Student: The target is an RNA-binding S4 domain-containing protein: MTSFKINSEYIELIKLLKACGVAENGGHAQAMVDAGDIRVNGEIEKRKRAKLKPGDKVETPQGSITIE

The starting nanobody, numbered sequentially along its chain, is: QVQLQESGGGLVQAGGSLRLSCTTSGFTSSIKAISWFRQAPGEEREFVGAINWKGEYSTYADSVKGRFTISRDNAKNTFYLQMNSLKTEDTAVYYCAAAKREGLIRTGPENYDYWGQGTQVTVSS

Modelled complex:
């Protein structure tokens, strides 16, 4: 599990996937979300611009990320 | 061509603090992330943490979480590793590294394109 620290109130899901390197670009990130590859707090997340806040847990094919 | 130079290493007692600096120069417009790695004698290079070039997001290895913080000084092309609550197992040569791709959970050294020469940190009991 990897901690991902943000300096703002939130980060959008697509931006997180790119910044982590789970997705190579925005198109790849959108495709992963559309395919149901991403869970937020245990639930499949289909909203590409979901706002993730400190405490949220994101599950990806490459591992889990905790927002801090 | 990108040059990275670490500074600030030294001898510190356990429980103490130390701040390392990584000064970037050259053609830095291609750089998307800066990371810190460390290597103790006889061990593999270990990921410590990373920050995106703009300083907006950072990640940390579990072994340093809550004790180490990476930050950027935008005016000076310098990134810092603030190390608090140091332990003897933190003794290592610390390297900064730069990547042309953002990917802060990519912890392998092969993901980084440019490397500094390293600075020694020694934590005594």
């Amino acid at each position: 599990m990897t901690s991902f620290k943000i300096n703002s109130e939130y980060i959008e899901l697509i931006k997180l996937l790119k910044a982590c390197g789970v997705a190579e670009n925005g198109g790849h990130a959108q495709a992963m979300v559309d395919a149901g590859d991403i869970r937020v707090n245990g639930e499949i997340e289909k909203r590409k611009r979901a706002k993730l806040k400190p405490g949220d847990k994101v599950e990806t094919p490459q591992g889990s990320i905790t927002i801090e | 061509q990108v040059q990275l130079q670490e500074s600030g290493g030294g001898l510190v007692q356990a429980g103490g603090s130390l701040r390392l600096s990584c000064t970037t120069s050259g053609f830095t417009s291609s750089i998307k992330a800066i990371s810190w790695f460390r290597q103790a004698p006889g061990e593999e290079r270990e990921f410590v943490g990373a920050i995106n070039w703009k300083g907006e997001y950072s990640t940390y290895a579990d072994s340093v979480k809550g004790r180490f913080t990476i930050s950027r000084d935008n005016a000076k092309n310098t990134f810092y590793l603030q190390m608090n609550s140091l332990k003897t197992e933190d003794t290592a040569v610390y390297y900064c590294a730069a990547a042309k791709r953002e990917g802060l959970i990519r912890t392998g050294p092969e993901n980084y394109d440019y490397w500094g020469q390293g600075t020694q940190v020694t934590v005594s009991s």

All structures and binding outcomes here are computed predictions, not measurements.

How does T59A/L104W fare?

Tutor: It ranks about level with the start, which remains the working design. In CDR2, Ala59 keeps threonine's contact with target Phe4 but loses Thr2. In CDR3, Trp104 rests against target Ala19, giving up leucine's packing on Phe4 and backbone hydrogen bond to Cys20. Binder Ile105 now reaches target Phe4, which may compensate.

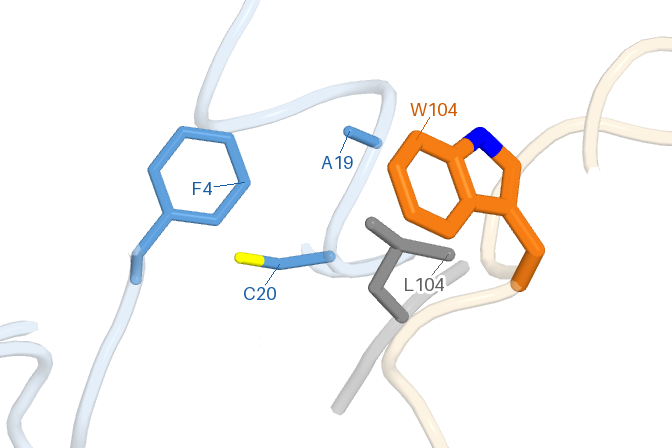
L104W is shown beside target Phe4, Ala19 and Cys20, with the old side chain gray, the new one orange and the target blue. In every panel, a dashed line is a polar contact in that particular model; the discussion ignores those that don't recur across predictions.

Student: What about G55Y/L104M?

Tutor: That variant ranks lower. Binder Gly55 had a backbone hydrogen bond to target Asn7, and binder Leu104 lay against target Phe4. The variant cannot be placed reliably, so its contacts are unknown, and neither mutation can be blamed alone.

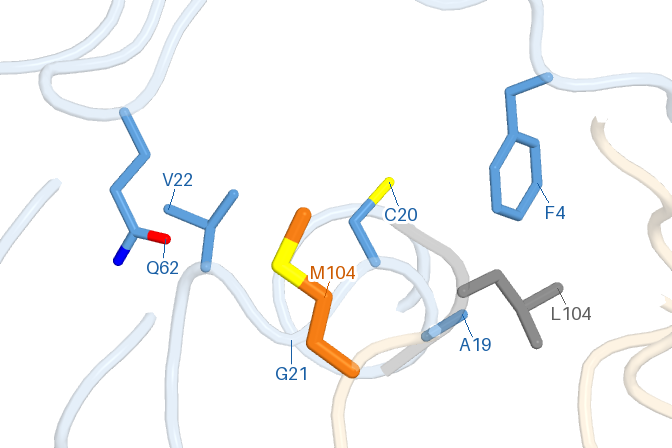
L104M is overlaid on the working design's pose, near target Phe4, Ala19 and Cys20.

Student: And E56T, in CDR2?

Tutor: It ranks lower. Binder Glu56 bonded to target Asn7 backbone to backbone, which threonine could in principle also do. With no dependable pose for the variant, the contacts don't explain the drop.

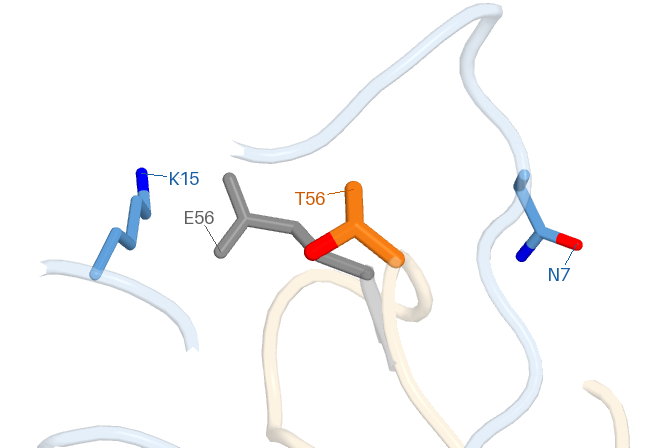
E56T appears with target Asn7 and Lys15.

Student: What does E102D do in CDR3?

Tutor: It lowers the ranking. Binder Glu102 lay against target Ala19. Aspartate keeps the charge but is one carbon shorter, so reach may matter, although the variant's placement is too uncertain to confirm that.

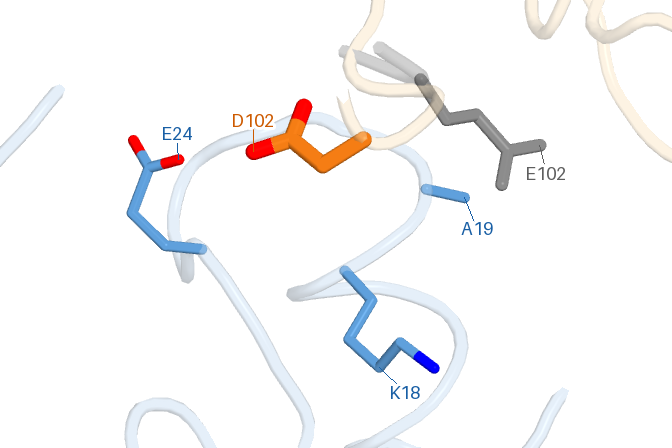
E102D is superimposed on the working design's pose, beside target Lys18, Ala19 and Glu24.

Student: How about S58W, in CDR2?

Tutor: This ranks higher and becomes the working design. Binder Ser58 offered only a backbone hydrogen bond to Lys5, on a target strand. Tryptophan keeps it and spreads its broad ring over target Lys5, Ile6 and Asn7. That added surface probably outweighs the packing lost by binder Thr59 and Lys65 on target Thr2 and Ser3.

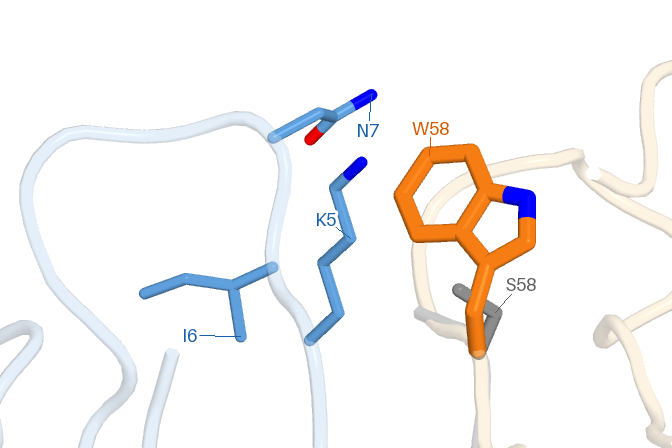
S58W is shown alongside target Lys5, Ile6 and Asn7.

Student: Where does adding L104Y leave it?

Tutor: Far lower in the ranking. Binder Leu104 touched target Phe4 while its backbone bonded to Ala19 and Cys20, and tyrosine yields no trustworthy pose. Size alone is a doubtful explanation, since the larger tryptophan was tolerated alongside T59A.

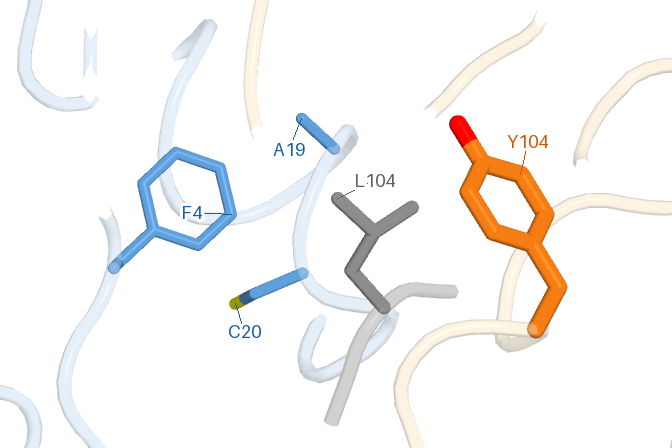
L104Y is overlaid on the working design's pose, with target Phe4, Ala19 and Cys20.

Student: And L104I at the same position?

Tutor: It ranks higher and is carried forward. Isoleucine keeps leucine's packing and both backbone bonds. Elsewhere, binder Glu102 gains contact with target Lys18, while binder Gly55 loses its bond to target Asn7. Isoleucine branches closer to the backbone and may steady the loop, but its own contacts show no advantage.

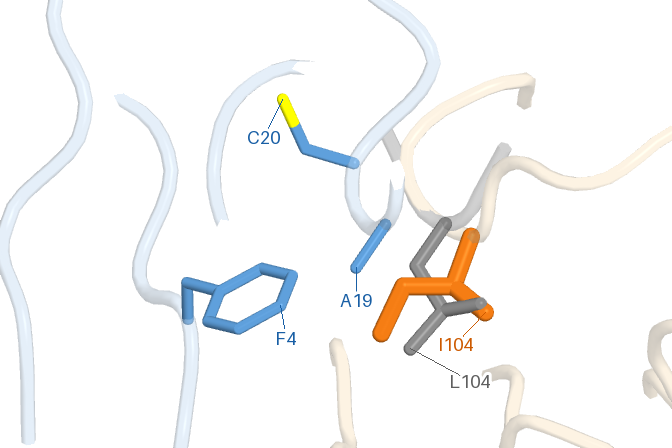
L104I appears beside target Phe4, Ala19 and Cys20.

Student: What happens with W58Y?

Tutor: The variant ranks far lower. Tyrosine keeps the backbone bond to target Lys5, still touches Lys5 and Asn7, and even adds a hydrogen bond to Asn7. However, it loses target Ile6, suggesting that tryptophan's wider nonpolar coverage is worth more than the extra polar contact.

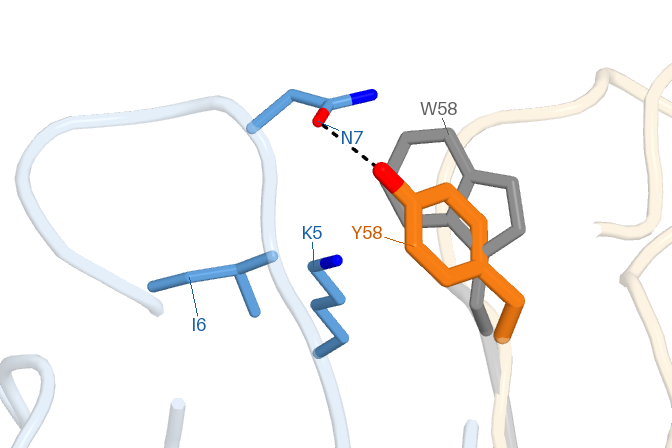
W58Y is drawn with target Lys5, Ile6 and Asn7.

Student: How does T59Q compare?

Tutor: It ranks far below the working design, where binder Thr59 only grazes target Thr2, Ser3 and Phe4. The longer glutamine may crowd that strand, though there is no reliable pose to check this against.

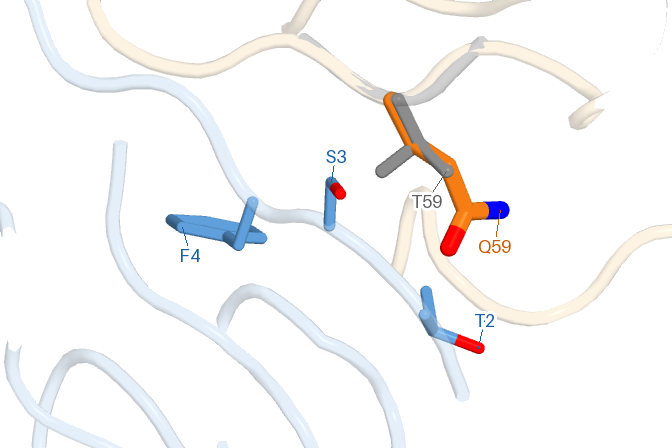
T59Q is shown near target Thr2, Ser3 and Phe4.

Student: What about Y57E, also in CDR2?

Tutor: That ranks far lower. Binder Tyr57 nestles among target Phe4, Ile6, Ile11, Lys15 and Ala19, spanning strand and helix. The variant has no convincing placement, plausibly because a charged glutamate suits this largely nonpolar patch poorly.

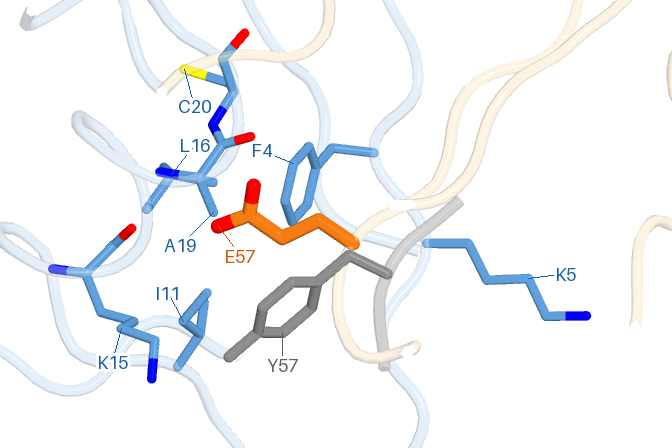
Y57E is laid onto the working design's pose, among target Phe4, Ile11, Lys15 and Ala19.

Student: And Y57F?

Tutor: It also ranks far lower, with no settled pose, so a ring alone seems insufficient for that patch. The missing hydroxyl may matter: binder Tyr57 hydrogen-bonds to target Lys15 in the starting design. That bond isn't evident in the current working design, so the explanation is tentative.

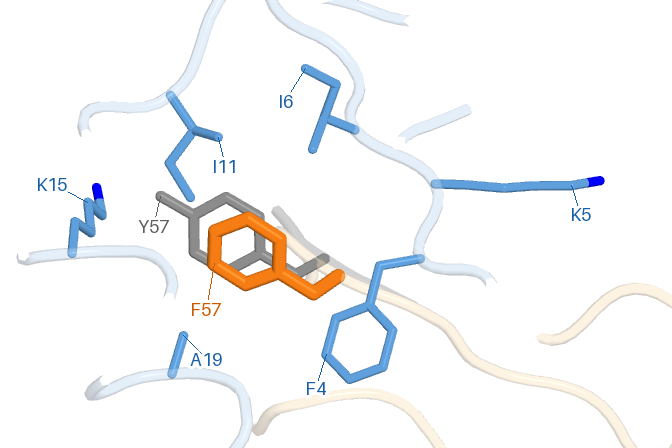
Y57F appears among target Phe4, Ile6, Ile11, Lys15 and Ala19.

Student: What comes of T59S/I105M?

Tutor: The pair ranks higher, and both mutations join the working design. In CDR3, Met105 keeps isoleucine's packing on target Thr2 and Cys20 and its backbone bond to Cys20, and also reaches Phe4 and Ile65. Binder Ser59, like threonine, only brushes the strand. Binder Arg106 gains packing on target Gly21, while binder Ile104 loses its bond to target Cys20. Methionine's flexible nonpolar reach is a plausible cause, but neither mutation is tested alone.

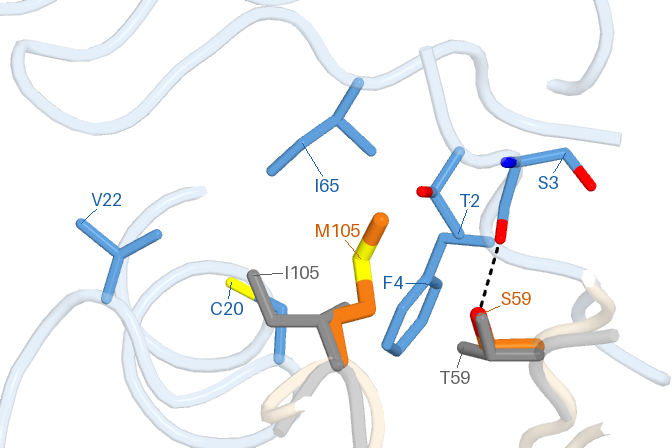
I105M and T59S are shown with target Thr2, Ser3, Phe4, Cys20 and Ile65.

Student: How does R101S, in CDR3, turn out?

Tutor: It ranks lower. Binder Arg101 formed a salt bridge with Glu24 in a target loop, whereas serine makes no lasting contact. Binder Arg106 loses its bridge to that glutamate too. Regained backbone bonds to target Asn7 apparently don't make up the difference.

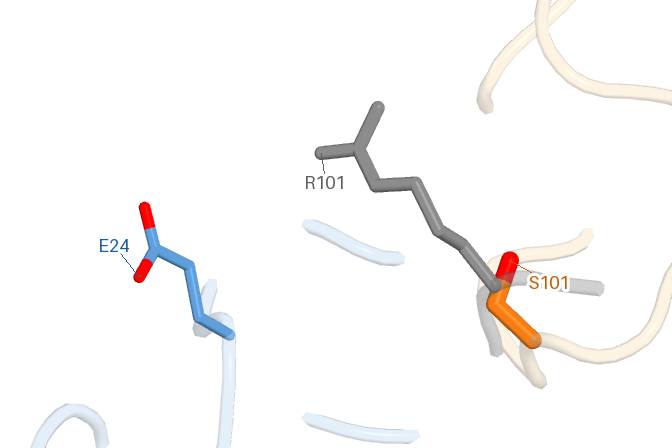
R101S is drawn beside target Glu24.

Student: What does W58S do in this background?

Tutor: Returning to serine ranks far lower. The backbone bond to target Lys5 survives, but the packing across Lys5, Ile6 and Asn7 disappears. The drop comes despite new contacts from binder Tyr60 and Asp62 to target Ser3 and Met1, which supports the value of the large ring.

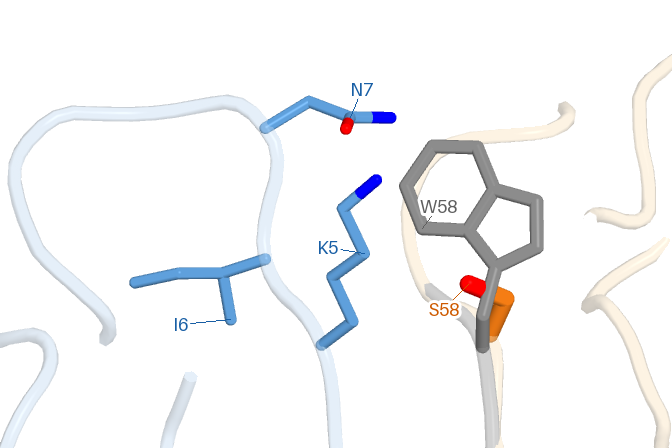
W58S appears alongside target Lys5, Ile6 and Asn7.

Student: And I104L?

Tutor: Leucine ranks far lower. Both isomers touch target Phe4 and bond to the Ala19 backbone. With leucine, binder Glu102 loses target Lys18, while backbone bonds form to target Asn7 and Ser3. This hints at a shift in how the loops sit, but doesn't account for so large a drop.

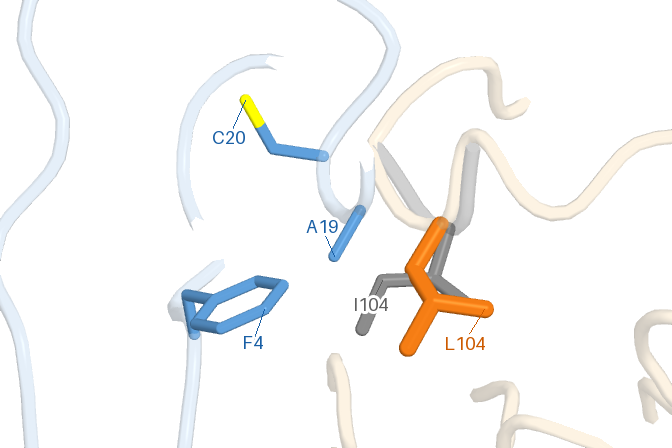
I104L is shown with target Phe4, Ala19 and Cys20.

Student: Where does Y57Q/E102K rank?

Tutor: Far lower, and its pose is unresolved. Glutamine removes binder Tyr57's aromatic packing and the hydroxyl available for its hydrogen bond to target Lys15. Binder Glu102 lay against target Lys18 and Ala19, where a lysine could meet charge repulsion. Other mutations at each position rank lower alone, so either could contribute.

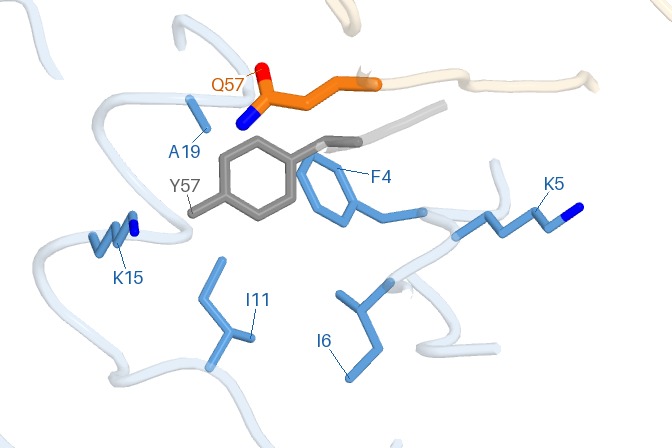
Y57Q is drawn among target Phe4, Ile6, Ile11, Lys15 and Ala19.

Student: What about R106N, in CDR3?

Tutor: This one ranks lower. Binder Arg106 lay against target Gly21, hydrogen-bonded to its backbone and paired with Glu24. The shorter, neutral asparagine merely skims target Cys20 and Gly21. Binder Arg101 loses its salt bridge as well, suggesting that the arginines support each other.

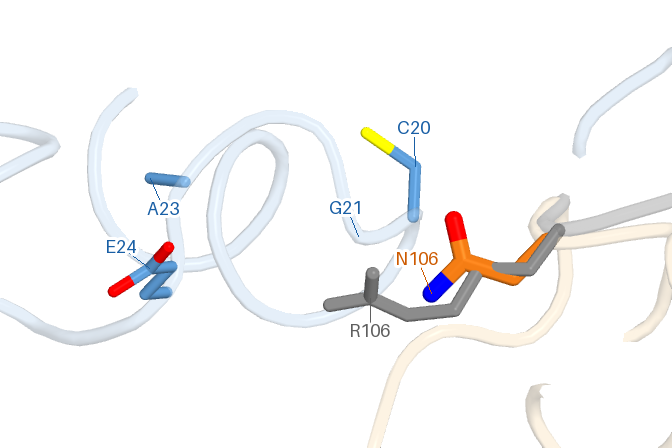
R106N appears near target Cys20, Gly21, Ala23 and Glu24.

Student: Which design comes out best overall?

Tutor: The working design carrying S58W/T59S/L104I/I105M, which ranks far higher than the start and has a confidently predicted interface: QVQLQESGGGLVQAGGSLRLSCTTSGFTSSIKAISWFRQAPGEEREFVGAINWKGEYWSYADSVKGRFTISRDNAKNTFYLQMNSLKTEDTAVYYCAAAKREGIMRTGPENYDYWGQGTQVTVSS

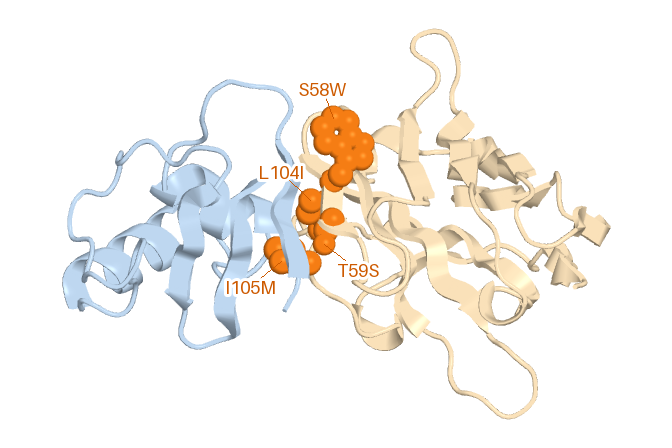
The whole final complex shows the target in pale blue and the binder in pale orange, with side chains that differ from the start as orange spheres.

Student: So what does this target want from a binder?

Tutor: The predictions favor aromatic coverage from CDR2: tyrosine at 57 between the target's strand and helix, and tryptophan at 58 across target Lys5, Ile6 and Asn7. In CDR3, they favor isoleucine at 104 against target Phe4, and methionine at 105 reaching target Ile65, at least when paired with a small serine at 59. Backbone hydrogen bonds to target Lys5, Ala19 and Cys20 accompany this packing.

Around that core, they favor binder Glu102 beside target Lys18 and Ala19, and arginines at 101 and 106 sharing target Glu24. The binder's framework Lys65 also pairs with target Glu68, though no variant tests it.

They disfavor replacing binder Tyr57, even with phenylalanine, shrinking Trp58, shortening Glu102 or removing either arginine. Threonine at 56, glutamine at 59 and tyrosine or leucine at 104 also rank lower, so even a chemically similar side chain can cost predicted binding.